Target, a DUF167 domain-containing protein from Sulfurimonas sp.: MKAKNLKHLFYEWQGDILVLNILGTPAAKRDVVGKVKGNQLKVSVKAQPVAGRATDYMVAFLAKEFGIKISDFEVVYGRESIHKQLRIKAPKKLPKEIKYE

Starting binder: SKLSLKELKELVKEAVKKYAEEDDEDIASDQADYIVDILKGLATGKGLKEAKKRFKSLKDAYGDDFYNALKRIYKLYVQ

A model of the two together, with the target as the first chain:
């Protein structure tokens, strides 16, 4: 399953895969997992939004935050857009807003 | 220029809030600083090739409505 419409929550579990809607802030002053806004988790990164750099940087940042490898991430859509969906295999750590299943 | 740099930043910040759905004032201000630097590069011609590339990337990142709003703001700035 590639893209998923997460109308009412910013995430969903599909087995051990976390599907996560992101609203990105590129060229920010800090790398931060921010607040939930509607059906998206806000994530700021210092990298500029040029040629997918901010997205690659964000995946590396989130890999550290989730305690997993970059290769455990798939960008479902939005590699060059602030609106993204990620598939994240078996994250070992989560923001408090996300419940394990 | 019909706009001071302060006025340019305020218009860009309002566009960020509206079209990038940013409700945090400090974040919107930082994003406006980044975008204003791009617009200044376009207006002065300093690093024009890079400024054009970065401006076009805003279309991909934020979408057409935001990009068109920035074009209108830019026209006010340079006229």

None of these binders has been made or tested, and every structure and binding effect described here is a computed prediction.

## Design 1: A20→L

A20, in the binder's first helix, only grazes the target's L23 and I82. It would seem that A20→L leaves predicted affinity for the target far lower. The model no longer places the binder reliably, so there are no new contacts to read. Leucine may need more room than this spot offers. The starting binder remains the running best.

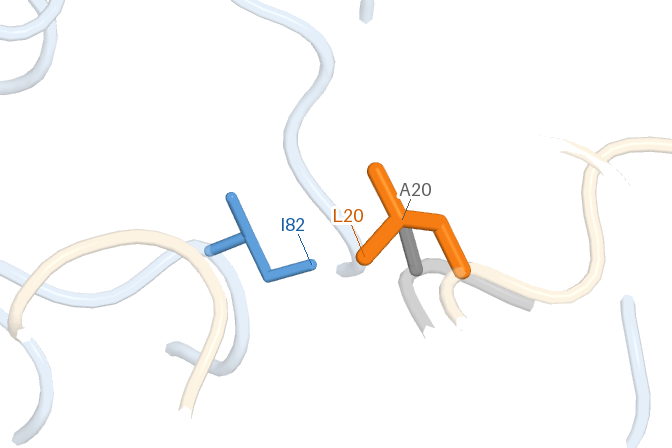
A20→L near the target's I82, with the old side chain in gray, the new one in orange and target residues in blue. Throughout, dashed lines are the polar contacts of just the one model drawn; some don't hold up in repeat predictions, and the text doesn't count them.

## Design 2: Q31→M

Q31, in the binder's second helix, rests against the target's T25 and hydrogen-bonds to the backbone of P26. The binder with Q31→M is predicted to bind much less avidly than the running best, and the change is dropped. No dependable complex emerges. Methionine has similar reach but lacks the amide, and a nonpolar tip may be a poor match for exposed target backbone.

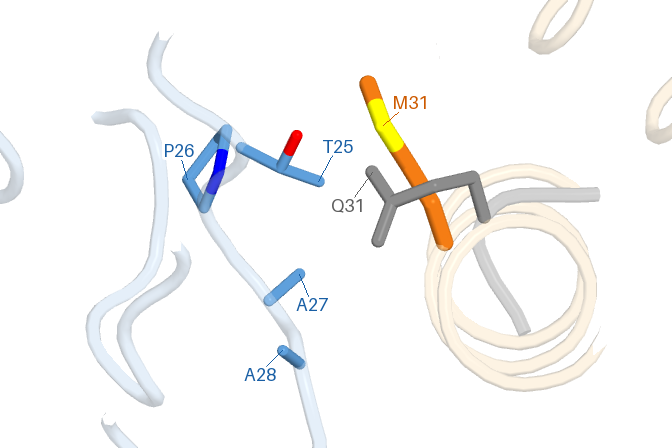
Q31→M beside the target's T25, P26, A27 and A28.

## Design 3: D60→E

D60, in the binder's third helix, sits close to the target's E80, one negative charge beside another. If D60→E were made, predicted binding would probably be almost untouched. Glutamate is longer by a methylene group but still lies near E80, so any repulsion presumably persists. The running best keeps its aspartate.

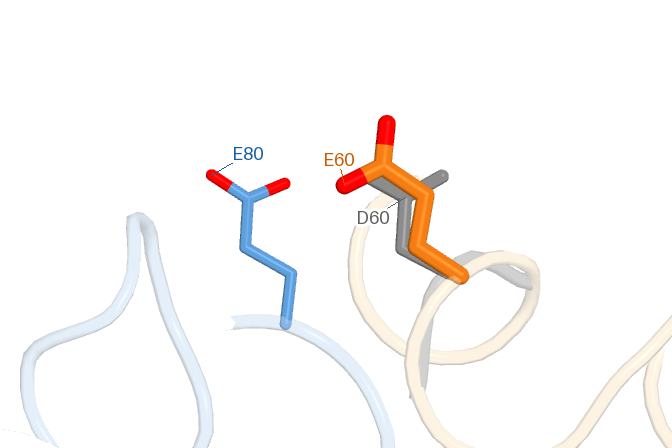
D60→E next to the target's E80.

## Design 4: R54→H

R54, also in the third helix, brushes the target's Q48 and V50. With R54→H, modelled binding holds steady. The histidine ring settles more fully against both residues. Elsewhere, binder I27 meets target T25 and binder D33 forms a salt bridge with target K29, while binder Q31 loses its hydrogen bond to the P26 backbone. These shifts may cancel out, or each may matter little. The change is not kept.

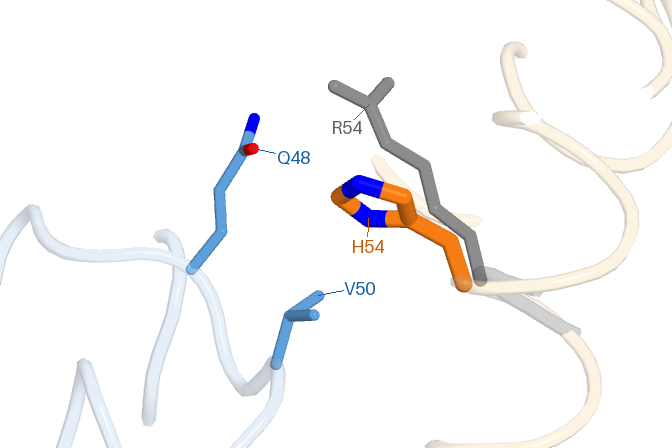
R54→H with the target's Q48 and V50.

## Design 5: D60→N

The binder's D60 still faces the like charge of the target's E80. It would seem that D60→N leaves predicted affinity far higher. Asparagine now hydrogen-bonds to E80. It has nearly the shape of aspartate, but its amide is neutral and can donate a hydrogen bond, so a likely repulsion becomes an attraction. That reading also fits design 3, where keeping the charge gained nothing. This design becomes the running best.

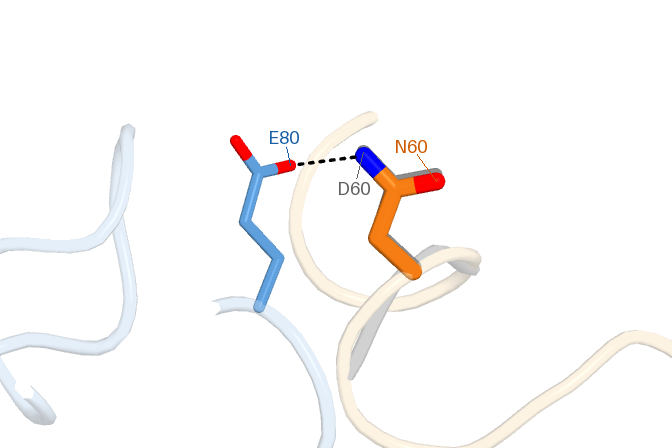
D60→N facing the target's E80.

## Design 6: R54→K

In the new running best, binder R54 makes only glancing contact with the target's Q48. The binder with R54→K should, by prediction, bind about as avidly as the running best. Lysine keeps the positive charge and skims Q48 and V50. Together with the histidine result, this suggests that position 54 lies at a tolerant edge of the interface. Arginine stays.

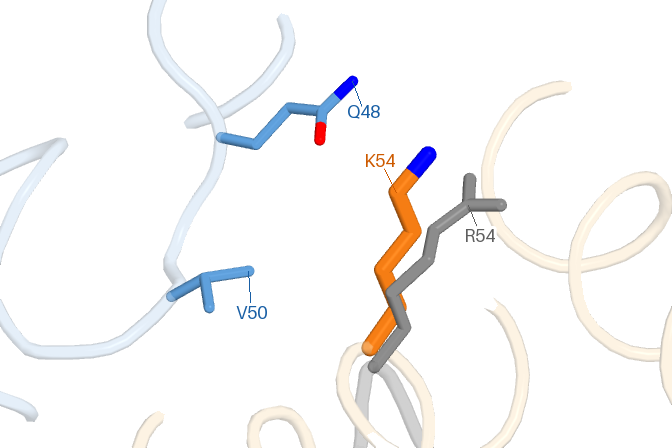
R54→K near the target's Q48 and V50.

## Design 7: S57→D

S57, in the binder's third helix, lies against the target's V50. If S57→D were made, predicted binding would probably be severely compromised. The model cannot settle on a bound arrangement. A plausible reason is that the target loop here, P49, V50 and A51, is nonpolar, so a carboxylate would give up water without finding a charged partner. The change is discarded.

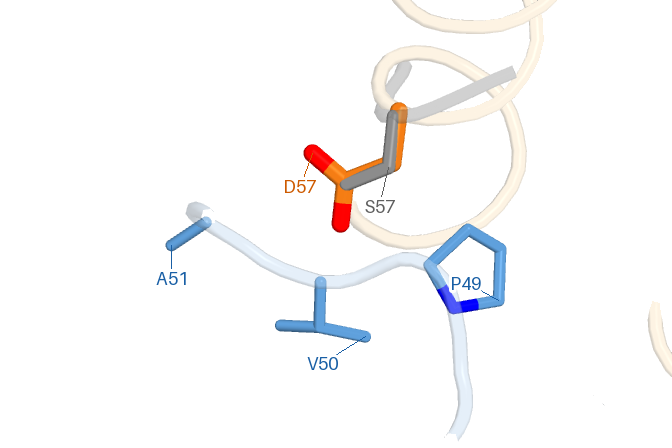
S57→D beside the target's P49, V50 and A51.

## Design 8: E10→K, D26→E, I27→E and R54→K

Binder E10, in the first helix, and D26, in the second, have no lasting contact with the target. I27 lightly touches the target's T25 and K42, and R54 grazes Q48. With these four changes, predicted binding improves, and all are carried into the new running best.

Binder E27 lies against T25, forms a salt bridge with K42 and hydrogen-bonds to S44. K10 and E26 stay clear of the target, and K54 skims Q48 and V50. Binder E22 also gains a hydrogen bond to T25, while D23 loses its salt bridge with K42 and S57 eases away from V50. An acid suits this polar, positively charged strand surface, which makes E27 a plausible contributor. However, only R54→K has been tried alone, to no clear effect, so the gain belongs to the set.

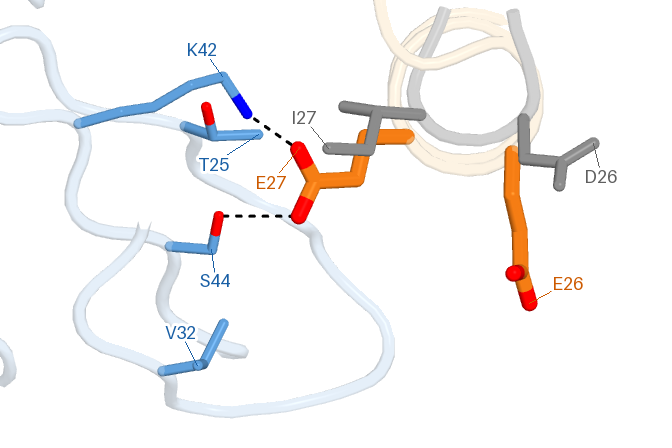
I27→E and D26→E with the target's T25, V32, K42 and S44.

## Design 9: D23→Y

D23, in the loop between the binder's first two helices, now forms a salt bridge with the target's K37. It would seem that D23→Y leaves predicted affinity about where it was. Tyrosine lies across the target's L23 and T25 and hydrogen-bonds to the backbone of G24.

Binder E22 shifts to touch target L23 and K37 and makes a backbone hydrogen bond with K42, giving up its K42 salt bridge and its bond to T25. Binder E27 loses its bond to S44. New packing appears to be paid for with lost polar contacts, and the change is not kept.

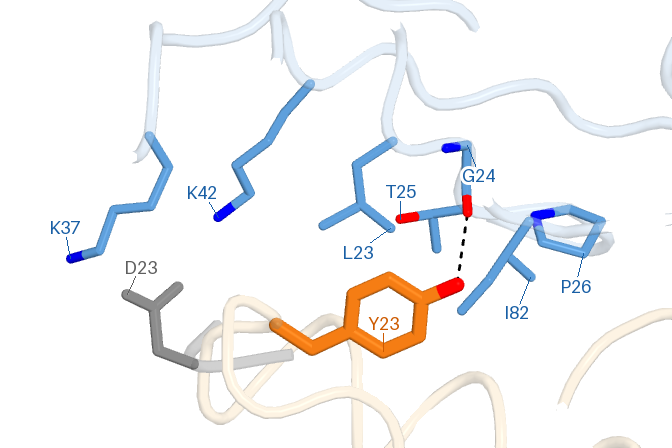
D23→Y among the target's L23, G24, T25, P26, K37, K42 and I82.

## Design 10: A20→M

Binder A20 remains just within reach of the target's L23 and I82. The binder with A20→M is expected to bind far less avidly than the running best. As with leucine, no trustworthy complex is found. Methionine is unbranched and flexible, so added bulk seems a likelier problem than one particular shape. Alanine stays.

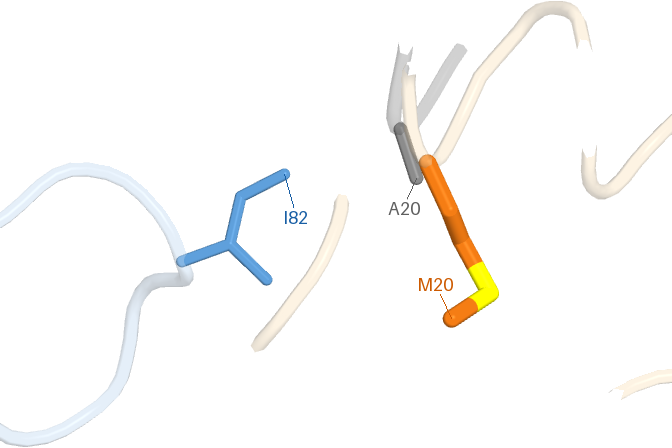
A20→M near the target's I82.

## Design 11: R72→E

R72, in the binder's fourth helix, has no consistent contact with the target. If R72→E were made, modelled binding would probably be unaffected. Glutamate makes no steady contact either, and the site seems too far from the interface for a charge reversal to matter. The running best is unchanged.

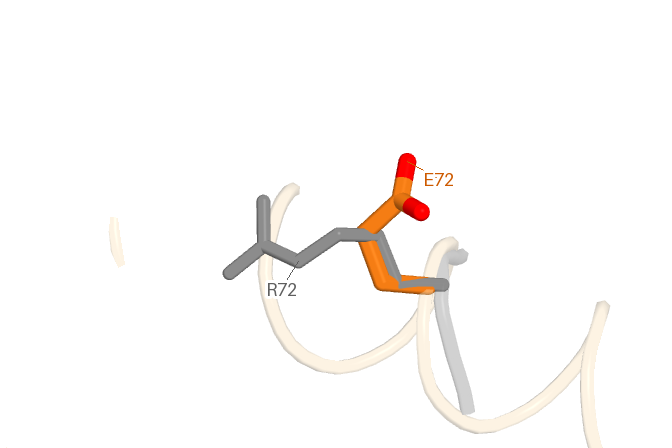
R72→E, with no target residue close enough to be drawn.

## Design 12: A20→V

This change returns to binder A20 and its faint contact with the target's L23 and I82. With A20→V, predicted binding weakens sharply. A complex is modelled this time, but it is rearranged, with V20 making a backbone hydrogen bond to the target's K42.

Binder Y19 reaches I82, Q31 bonds to the P26 backbone again and S57 returns to V50. Meanwhile binder E22 loses its links to T25 and K42, and D30 loses its salt bridge with K29. All three larger side chains tried at position 20 fare badly, which suggests that the binder needs a small one there to sit well on the target. The change is dropped.

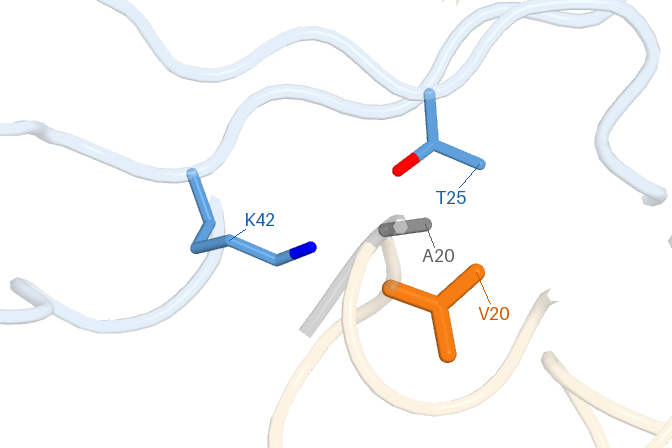
A20→V with the target's T25 and K42, the old binder laid onto the new pose.

## Design 13: E27→R, D30→S, Q31→R and A61→R

Binder E27 engages the target's T25, K42 and S44, D30 leans on K29 and forms a salt bridge with it, and Q31 touches T25. Binder A61 makes backbone-to-backbone hydrogen bonds with the target's E80 and I82. It would seem that these changes together leave predicted affinity far lower.

The model finds no convincing way to dock this binder. Removing the acids that pair with K42 and K29 while adding arginines probably spoils the charge match, though no single change can be blamed. None is kept.

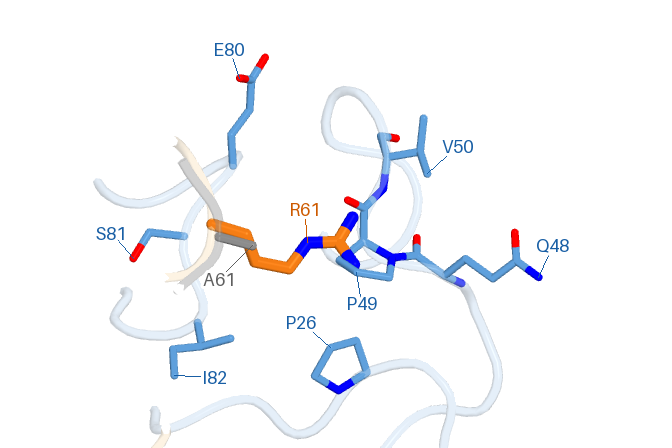
A61→R with the target's P26, Q48, P49, V50, E80, S81 and I82, the variant laid onto the earlier design's pose.

## Design 14: E21→F, D30→N, Y34→N and S57→N

Binder E21, in the first loop, makes a backbone hydrogen bond with the target's K37, and D30 pairs with K29. Y34, in the second helix, lies against the target's A27, Q48 and P49, while S57 grazes P49, V50 and A51. The binder with these changes is predicted to bind less avidly than the running best.

F21 nestles against the target's L23, K37, I82 and H83. N30 and N34 both hydrogen-bond to the A27 backbone, N30 still touches K29, and N57 skims P49 and V50. Binder E26 takes over the K29 salt bridge, while E27 meets A28 but loses its bonds to K42 and S44, and E22 loses its bond to T25. These losses and the missing tyrosine ring may outweigh the new contacts, but the effects cannot be separated. The set is discarded.

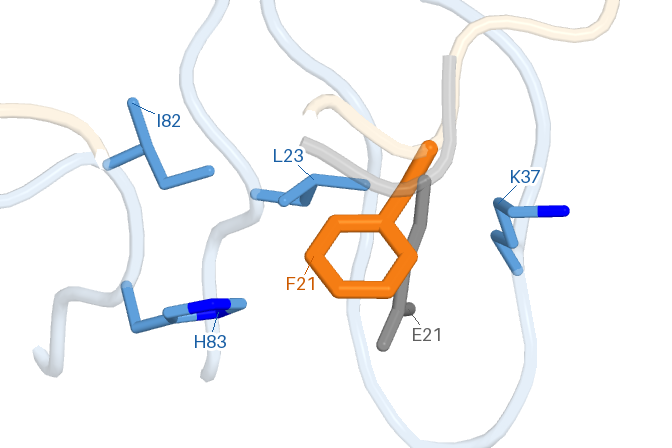
E21→F with the target's L23, K37, I82 and H83.

## Design 15: N68→D

N68, in the binder's fourth helix, makes no sustained contact with the target. If N68→D were made, predicted binding would probably stay much the same. Aspartate also remains clear of the target. The same two residues differ greatly in effect at position 60, presumably because a target charge is close by there. Asparagine stays.

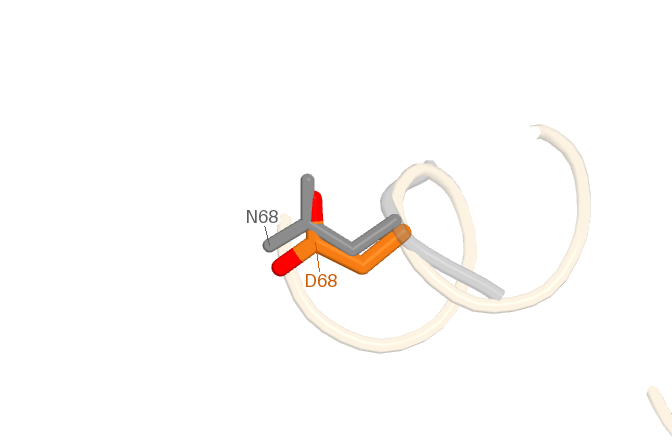
N68→D, with no target residue near enough to show.

## Design 16: A61→F

A61, in the binder's third helix, hydrogen-bonds through its backbone to the backbone of the target's E80 and I82. With A61→F, modelled binding weakens. Those bonds survive, and the ring presses against the target's P26, P49, S81 and I82. Binder Q31 shifts from T25 to P26, and binder K53 moves away from the like charge of target R53.

These contacts look mostly favorable and do not explain the decline. The rigid ring may crowd the site. The change is not kept.

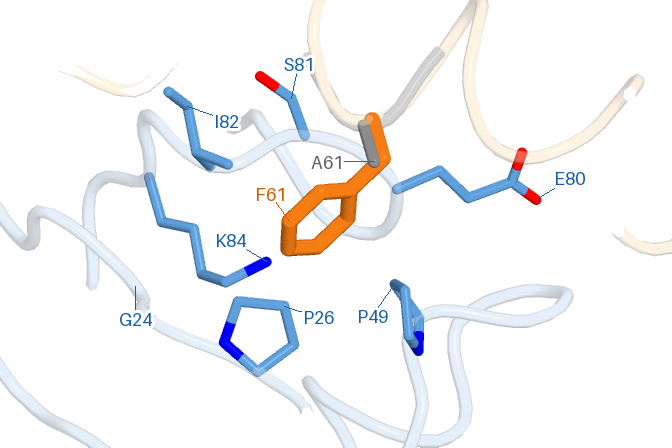
A61→F among the target's G24, P26, P49, E80, S81, I82 and K84.

## Design 17: I38→V

I38, in the binder's second helix, has no stable contact with the target. It would seem that I38→V leaves predicted affinity higher. Valine stays out of the interface too, and the only new contact is between binder Q31 and target P26. Removing a methyl group might let the helix settle a little differently, but the contacts alone do not establish a cause. This design becomes the running best.

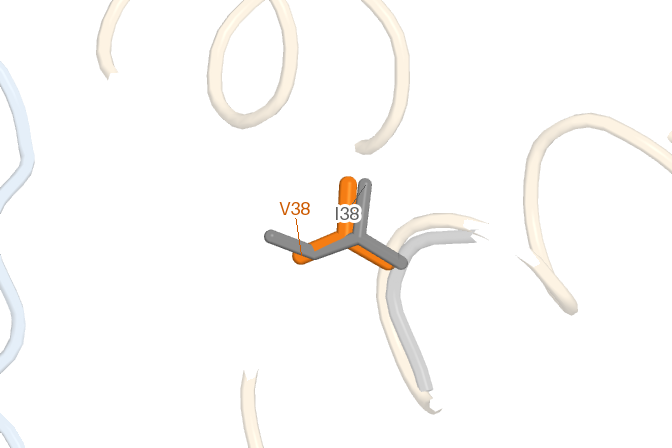
I38→V, with no target residue within drawing range.

## Design 18: A61→E

Binder A61 still holds its backbone hydrogen bonds to the target's E80 and I82. The binder with A61→E is expected to bind about as avidly as the running best. Glutamate preserves those bonds and adds contact with the target's P49 and E80. Its flexibility may let it fit where phenylalanine fares worse, and perhaps keep its charge away from that of E80. With no clear gain, alanine stays.

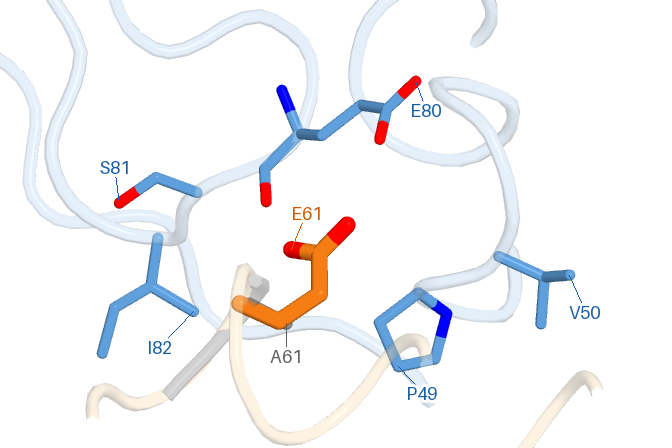
A61→E with the target's P49, V50, E80, S81 and I82.

## The best design and what the target wants

Design 17 is the best overall, with a confidently modelled interface and far better predicted binding than the start. It carries E10→K, D26→E, I27→E, I38→V, R54→K and D60→N.

Final binder: SKLSLKELKKLVKEAVKKYAEEDDEEEASDQADYIVDVLKGLATGKGLKEAKKKFKSLKNAYGDDFYNALKRIYKLYVQ

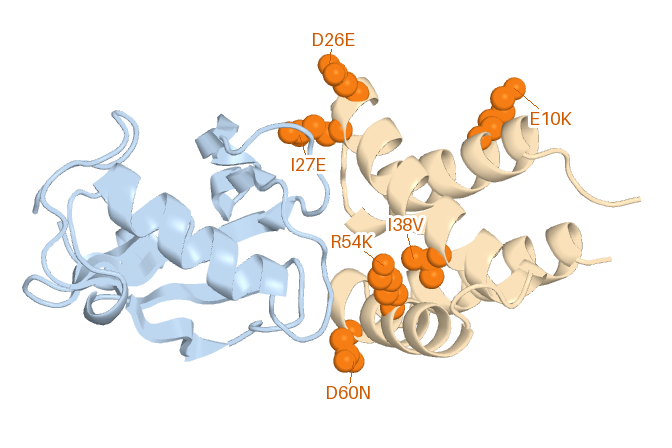
The whole final complex, with the target in pale blue, the binder in pale orange and the side chains that differ from the start as orange spheres.

The predictions favor a binder that meets the target's lysines with acids: E22 and E27 at K42, D23 at K37 and D30 at K29, although tyrosine does about as well at position 23. Opposite the target's E80, they favor a neutral hydrogen-bond donor, N60, over either acid. That is the largest predicted gain from a single change.

Beside N60, the backbone of binder position 61 pairs with the target's E80 and I82, with alanine or glutamate preferred to phenylalanine. Binder Q31 covers T25 and P26, Y34 lies on the target's A27, Q48 and P49, and Y62 rests on I82, though neither tyrosine is tested alone. Away from direct contact, valine is favored over isoleucine at binder position 38, while positions 54, 68 and 72 tolerate the changes tried.

The predictions argue against enlarging binder A20, putting methionine at 31, placing aspartate at 57 beside the target's nonpolar loop, or making the acidic face broadly positive. Extra packing alone does not reliably improve predicted binding to this target, and the models favor matched charges with small side chains where space seems tight.